# Designing a minibinder for an XRE family regulator

The target is an XRE family transcriptional regulator from Hyphomicrobiales, possibly just one domain of it. The site is a largely helical surface with adjoining loops, and the binder is a helical miniprotein of 87 residues.

Target sequence: MEARKLVGWNVRRLRVAEPYTIEELAEKAGVDGSFLARLERGQVNVGVVILDRLRRALGVRLTELFVEPAPGEKPPRPLPPGRRPRQSKSARR

Starting binder: SLKEEIRELIEEYKEKLKELKENAVADEDRDVFEKLIEAVEDVTDAEDFLEALVENGHKISNEEDDIRFMDFIVEFVREAREIERRN

Modelled complex:
Amino acid sequence: MEARKLVGWNVRRLRVAEPYTIEELAEKAGVDGSFLARLERGQVNVGVVILDRLRRALGVRLTELFVEPAPGEKPPRPLPPGRRPRQSKSARR
Amino acid sequence: SLKEEIRELIEEYKEKLKELKENAVADEDRDVFEKLIEAVEDVTDAEDFLEALVENGHKISNEEDDIRFMDFIVEFVREAREIERRN
């Protein structure tokens, strides 16, 4: 499995296991939520700085980001496109 | 033993790190790899090795050098985890 796809699979797995939403993990790691979503799908090249931020936010050792899927293990579901909570137009709270 | 197998793996990967330095595309990345080689010279523990690679490797700027460095890290982690599984 390509390195970026392997990392993305593990980040999603660990995020869901906590659990964290995309926005919660992105906030803790200091990255953009849309970038994190693409990262989890293996659609971006991830450097070591971002990996270090993510493992610290997830509270895991760096090696956990490189665990191979077990034979037949399916990755967690990707985040559906365009699915964002809408803000109230009136800003009612 | 687990410790002895890990030390041998680290020595193998120190040699591979020298290859990364020799084949660096960017001159500034060659300097980063040289500093990495120095930083890991006395390291014998897998987690310490990996931490040093990450802490010093973030300065790599060339995309090809970064891809090769990430592949190097992935390969090391896979072999280290296999050794740990066997022990």
């Amino acid at each position: 499995m390509e390195a970026r796809k392997l990392v993305g699979w593990n980040v999603r797995r660990l995020r869901v296991a906590e659990p964290y939403t995309i926005e919660e993990l992105a906030e803790k790691a200091g990255v953009d939520g849309s970038f994190l979503a693409r990262l989890e799908r293996g659609q971006v090249n991830v450097g070591v700085v971002i990996l270090d931020r993510l493992r610290r936010a997830l509270g895991v050792r760096l090696t956990e980001l490189f665990v191979e899927p077990a034979p037949g293990e399916k990755p967690p579901r990707p985040l559906p496109p365009g699915r964002r909570p809408r803000q109230s137009k009136s800003a009612r709270r | 033993s687990l410790k002895e197998e890990i030390r041998e793996l680290i020595e193998e990967y120190k040699e591979k790190l020298k290859e990364l330095k020799e084949n660096a595309v960017a001159d500034e990345d060659r300097d980063v790899f040289e500093k990495l080689i120095e930083a890991v010279e006395d390291v014998t523990d897998a987690e310490d090795f990996l931490e040093a690679l990450v802490e010093n490797g973030h300065k790599i700027s060339n995309e090809e050098d970064d891809i090769r460095f990430m592949d190097f890290i992935v390969e090391f982690v896979r072999e280290a985890r296999e050794i740990e599984r066997r022990n």

At the outset, the binder's helix 3 lies against target Val49, Asp52, Arg55, Arg61, Leu62 and Thr63. Its helix 4 meets target Met1, Ala3, Val48, Leu51, Phe66 and Glu68.

Every structure and effect on binding here is a computed estimate, with no measurement behind it. Each step edits the working design, the best binder so far, and is compared with it.

## Step 1: E51A

Q: What does E51A, in helix 3, do?

A: Predicted affinity is about the same, so the edit is not kept. Binder Glu51 forms a salt bridge with target Arg55, whereas alanine only grazes target Val48 and Leu62. The pose shifts, and new contacts, including binder Glu47 with target Leu62, may offset those lost.

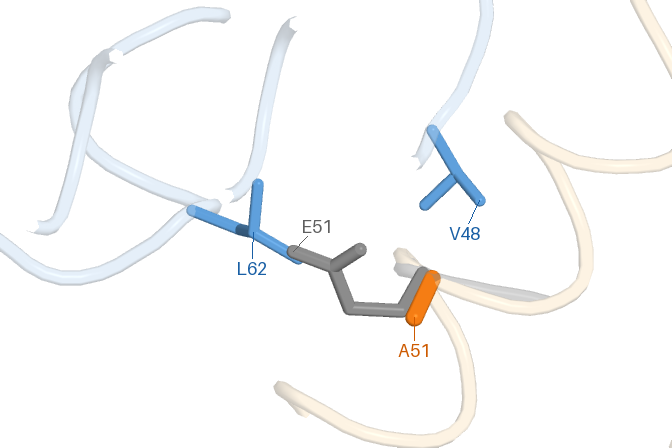
E51A near target Val48 and Leu62, with the old binder laid onto the new pose; in close-ups the old side chain is gray, the new one orange and the target blue. The close-ups each come from a single predicted structure, whose polar contacts are dashed; the discussion ignores those that don't recur across predictions.

## Step 2: V74A

Q: How does V74A, in helix 4, fare?

A: It brings a large predicted gain and enters the working design. Alanine packs against target Ala3 and Phe66, as valine does. Binder Val54 and His58 now reach target Val48, and binder Asp71 hydrogen-bonds to the Ala3 backbone, though binder Arg78 loses its bond to the target's Met1 backbone. The smaller side chain probably lets the helices settle closer to the target.

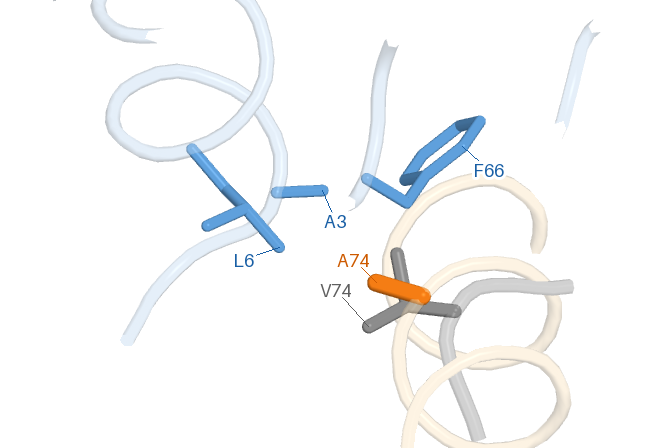
V74A with target Ala3, Leu6 and Phe66.

## Step 3: H58K

Q: What follows from H58K in helix 3?

A: The modelled interface improves greatly, and the edit is carried forward. Binder His58 rests on target Val48 and Val49. Lysine gives up Val48, keeps Val49, and both packs and forms a salt bridge with target Asp52. Its long, positively tipped chain seems to suit a hydrophobic patch bordered by an acid.

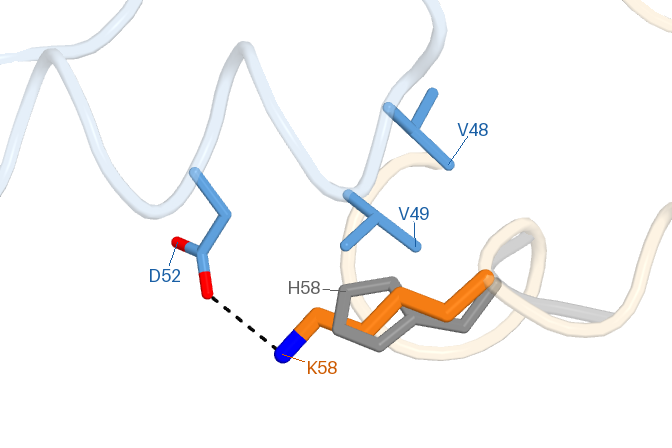
H58K with target Val48, Val49 and Asp52.

## Step 4: I67Q

Q: Does I67Q, in helix 4, change the prediction?

A: Hardly, and isoleucine stays. Both side chains lie against target Asn45, and glutamine adds a hydrogen bond to the target's Val46 backbone. Binder Asp66 also engages target Gly47 and Val48. New hydrogen bonds may do little more than replace bonds to water.

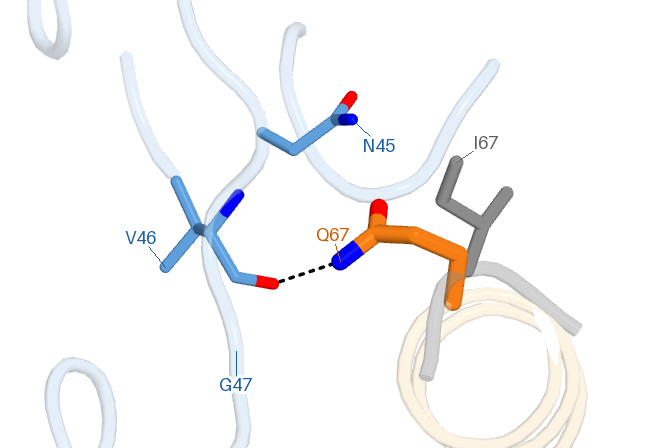
I67Q with target Asn45, Val46 and Gly47.

## Step 5: V40G

Q: What is the effect of V40G in helix 2?

A: Expected binding is essentially unchanged, and the edit is set aside. Neither residue holds a steady contact with the target. Binder Asp66 again engages target Gly47 and Val48, with no evident benefit.

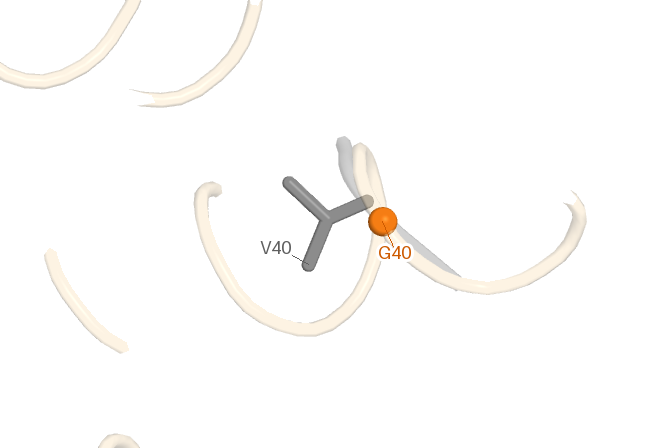
V40G, with no target residue close enough to draw.

## Step 6: D48E

Q: And D48E, in helix 3?

A: There is no clear predicted gain or loss, so binder Asp48 remains. The edit lengthens the side chain and preserves its charge, but neither acid finds a lasting partner on the target.

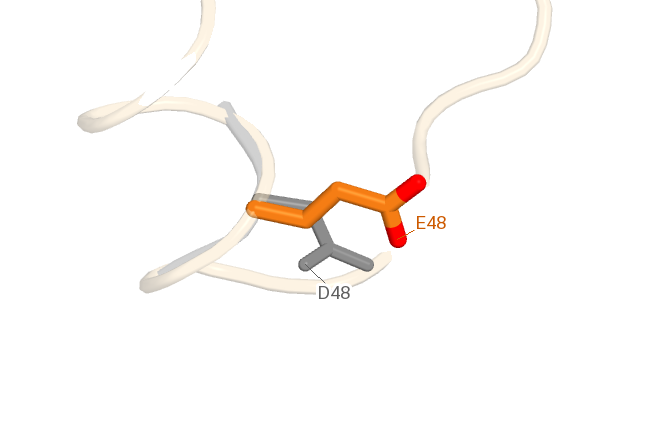
D48E, with no target residue within drawing range.

## Step 7: M70I

Q: What happens with M70I in helix 4?

A: Predicted affinity holds about level, and methionine is retained. Binder Met70 spans target Val46, Gly47, Val48 and Leu51, while the shorter, branched isoleucine reaches only Gly47 and Val48. Contacts with target Ala3 and Asn45 also go. Gains elsewhere, including a salt bridge from binder Glu55 to target Arg56, may compensate.

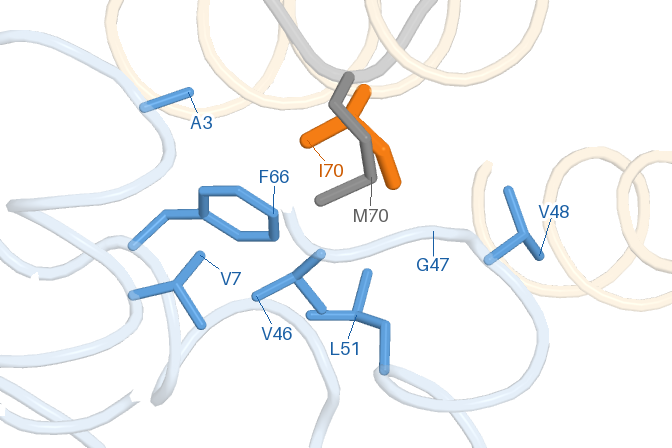
M70I with target Ala3, Val7, Val46, Gly47, Val48, Leu51 and Phe66.

## Step 8: E47Q

Q: Where does E47Q, in helix 3, leave the binder?

A: It is expected to be a weaker binder, so the edit is dropped. The salt bridge from binder Glu47 to target Arg61 becomes a hydrogen bond. Glutamine has nearly the same shape as glutamate, which points to the missing charge as the cause.

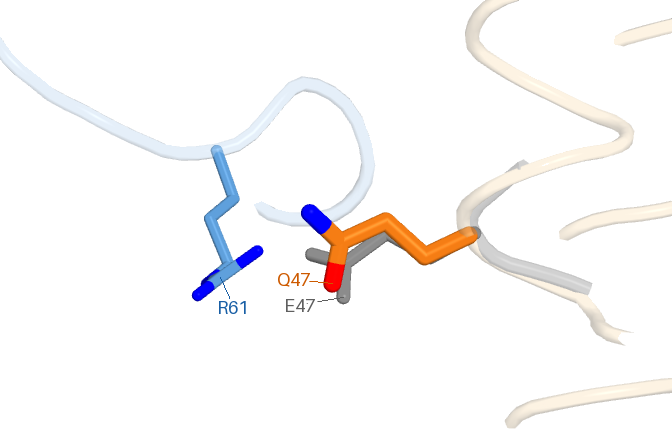
E47Q with target Arg61.

## Step 9: E63K

Q: How does the model respond to E63K in helix 4?

A: The modelled interface is about as good as before, and the working design stands. Binder Glu63 hydrogen-bonds to target Asn45, which lysine merely brushes. That bond appears dispensable.

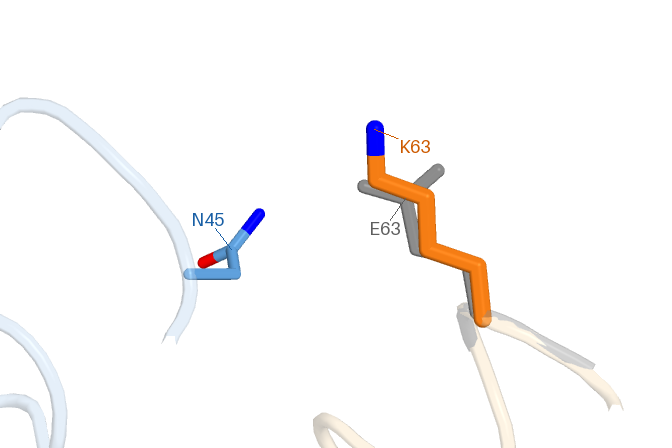
E63K with target Asn45.

## Step 10: L50N

Q: What comes of L50N in helix 3?

A: The result is a large predicted loss, and leucine stays. Binder Leu50 packs against target Leu62 and Thr63, but asparagine reaches only Leu62. A smaller, polar side chain probably covers this hydrophobic spot poorly.

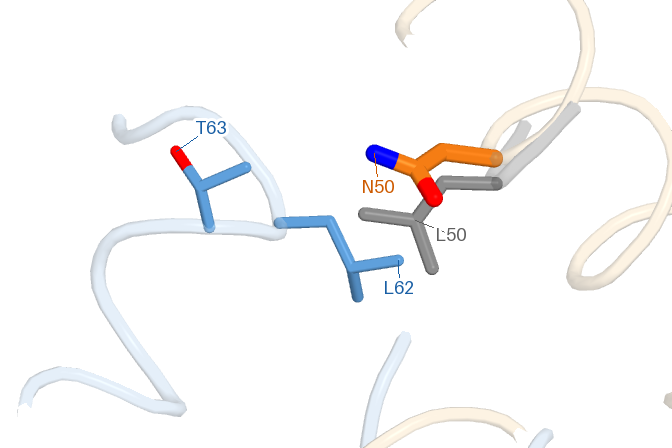
L50N with target Leu62 and Thr63.

## Step 11: E47D

Q: What does E47D do?

A: Predicted affinity barely moves, so glutamate remains. Aspartate is shorter but still forms the salt bridge with target Arg61. Together with step 8, this suggests that charge matters more than exact length.

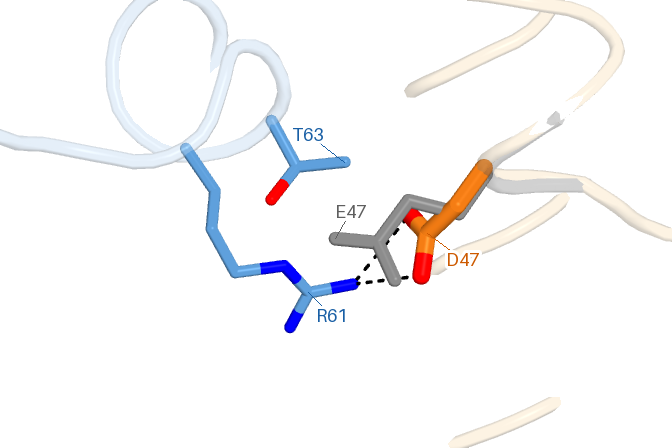
E47D with target Arg61 and Thr63.

## Step 12: K58Y

Q: How does K58Y compare with the working design?

A: The modelled interface deteriorates sharply, and lysine is kept. Tyrosine loses the salt bridge to target Asp52 and only skims target Val48 and Val49. Binder Met70 also slips off target Gly47 and Val48. As with histidine, a ring seems a poor substitute for a flexible, positive chain.

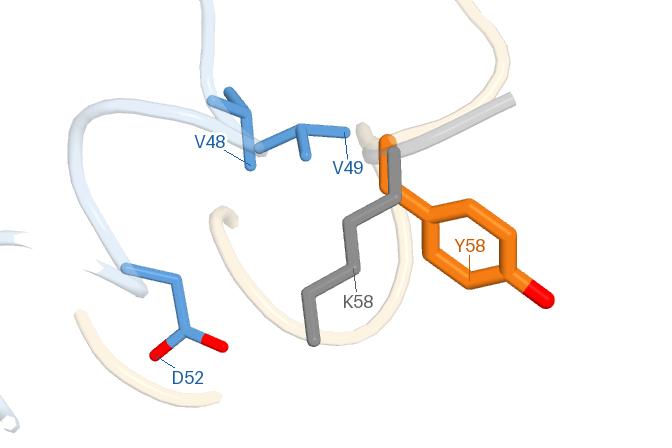
K58Y with target Val48, Val49 and Asp52.

## Step 13: D66Y

Q: What is the outcome of D66Y in helix 4?

A: The variant is expected to be a much weaker binder and is discarded. Binder Asp66 sits in light contact with target Gly47 and Val48. With tyrosine, the model cannot place the binder reliably, so the new contacts are unknown. The ring may simply lack room.

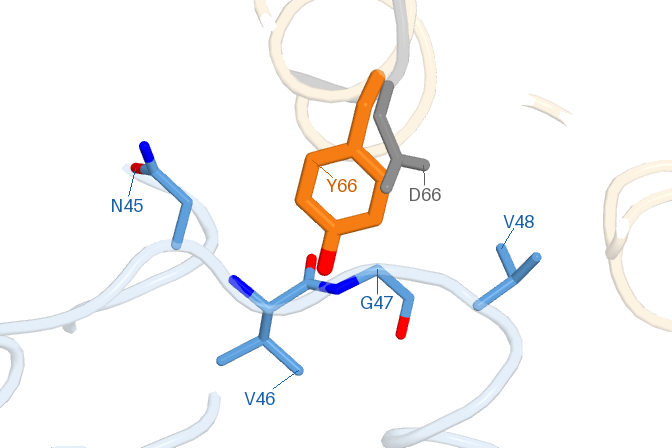
D66Y laid onto the earlier design's pose, with target Asn45, Val46, Gly47 and Val48.

## Step 14: V54L

Q: What does V54L, in helix 3, bring?

A: Predicted affinity decreases steeply, so valine stays. Both residues pack against target Val48, Asp52 and Leu62, but with leucine, binder Met70 loses target Val46 and Gly47. The extra bulk may push the neighbouring helix away from the target.

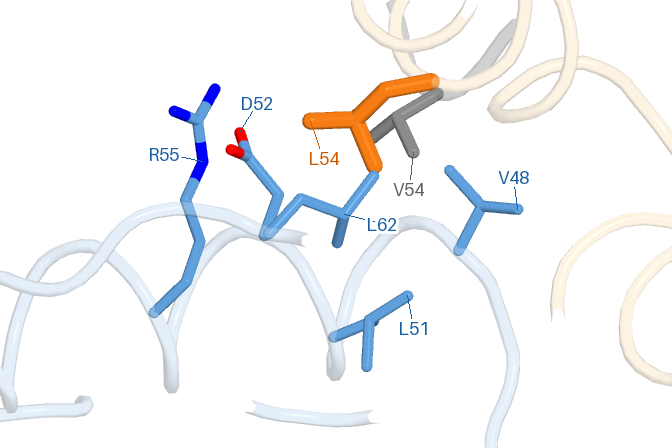
V54L with target Val48, Leu51, Asp52, Arg55 and Leu62.

## Step 15: E47T

Q: How does E47T fare?

A: It gives a large predicted loss and is not adopted. Threonine offers target Arg61 a hydrogen bond in place of the salt bridge, and binder Met70 loses target Val46. Shortness alone is an unlikely cause, since aspartate is tolerated, so the lost charge probably contributes.

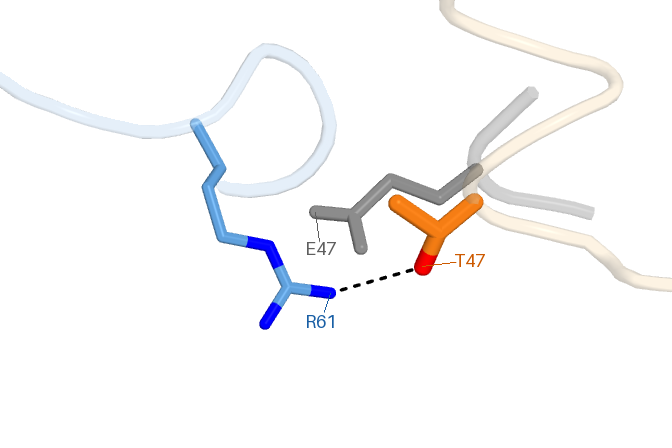
E47T with target Arg61.

## Step 16: E47K

Q: And E47K?

A: Predicted affinity decreases greatly, and the working design keeps glutamate. Lysine puts a positive charge beside target Arg61, presumably turning attraction into repulsion.

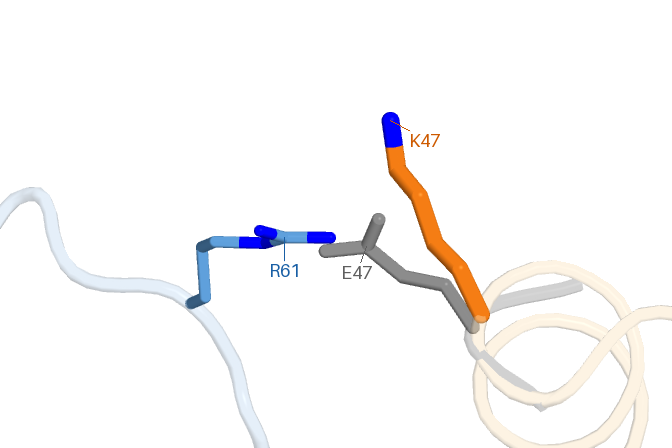
E47K with target Arg61.

## Step 17: L50W

Q: What is the effect of L50W?

A: The modelled interface deteriorates markedly, and leucine remains. Like asparagine, tryptophan keeps target Leu62 but loses Thr63. A new contact between binder Arg81 and target Val67 does not make up for it. The large ring is hydrophobic, so fit appears to matter as well as chemistry.

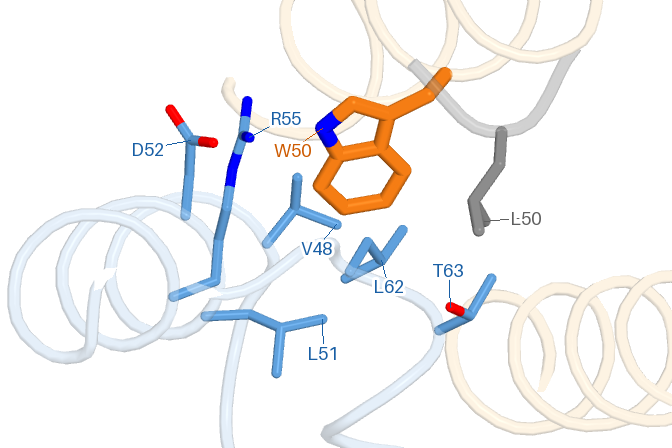
L50W with target Val48, Leu51, Asp52, Arg55, Leu62 and Thr63.

## The best design

The best design carries V74A and H58K. It is expected to be a much stronger binder than the start, and its interface is modelled with confidence.

Final binder: SLKEEIRELIEEYKEKLKELKENAVADEDRDVFEKLIEAVEDVTDAEDFLEALVENGKKISNEEDDIRFMDFIAEFVREAREIERRN

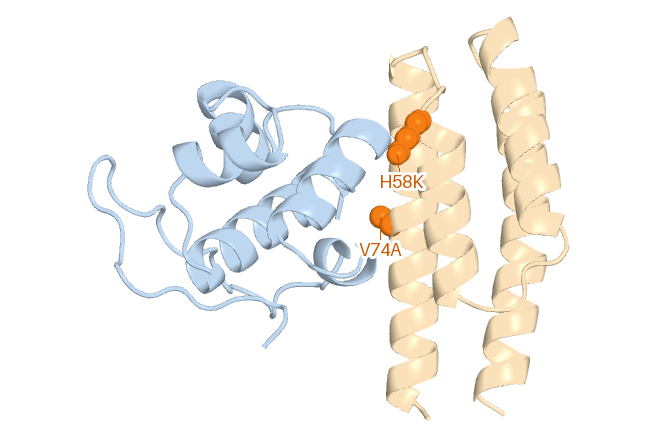
The whole final complex, with the target pale blue, the binder pale orange and the side chains that differ from the start as orange spheres.

## What this target wants

The predictions favor a closely fitted hydrophobic centre. On helix 3, binder Leu50 covers target Leu62 and Thr63, and Val54 sits against target Val48, Asp52 and Leu62. On helix 4, position 74 does better with a small alanine facing target Ala3 and Phe66. Binder Met70, which tolerates isoleucine, lies across target Val46 to Val48 and Leu51. Binder Phe69, Ile73 and Val77 complete the packing but are untested.

Around that centre, the predictions favor an acid at binder position 47 for target Arg61 and a lysine at 58 for target Asp52. The polar contacts of binder Glu51 and Glu63 seem less important, and the edits at 40, 48 and 67 make little predicted difference.

They disfavor a neutral or positive residue at binder position 47, a small polar or very large one at 50, extra bulk at 54 or 74, and aromatic rings at 58 or 66.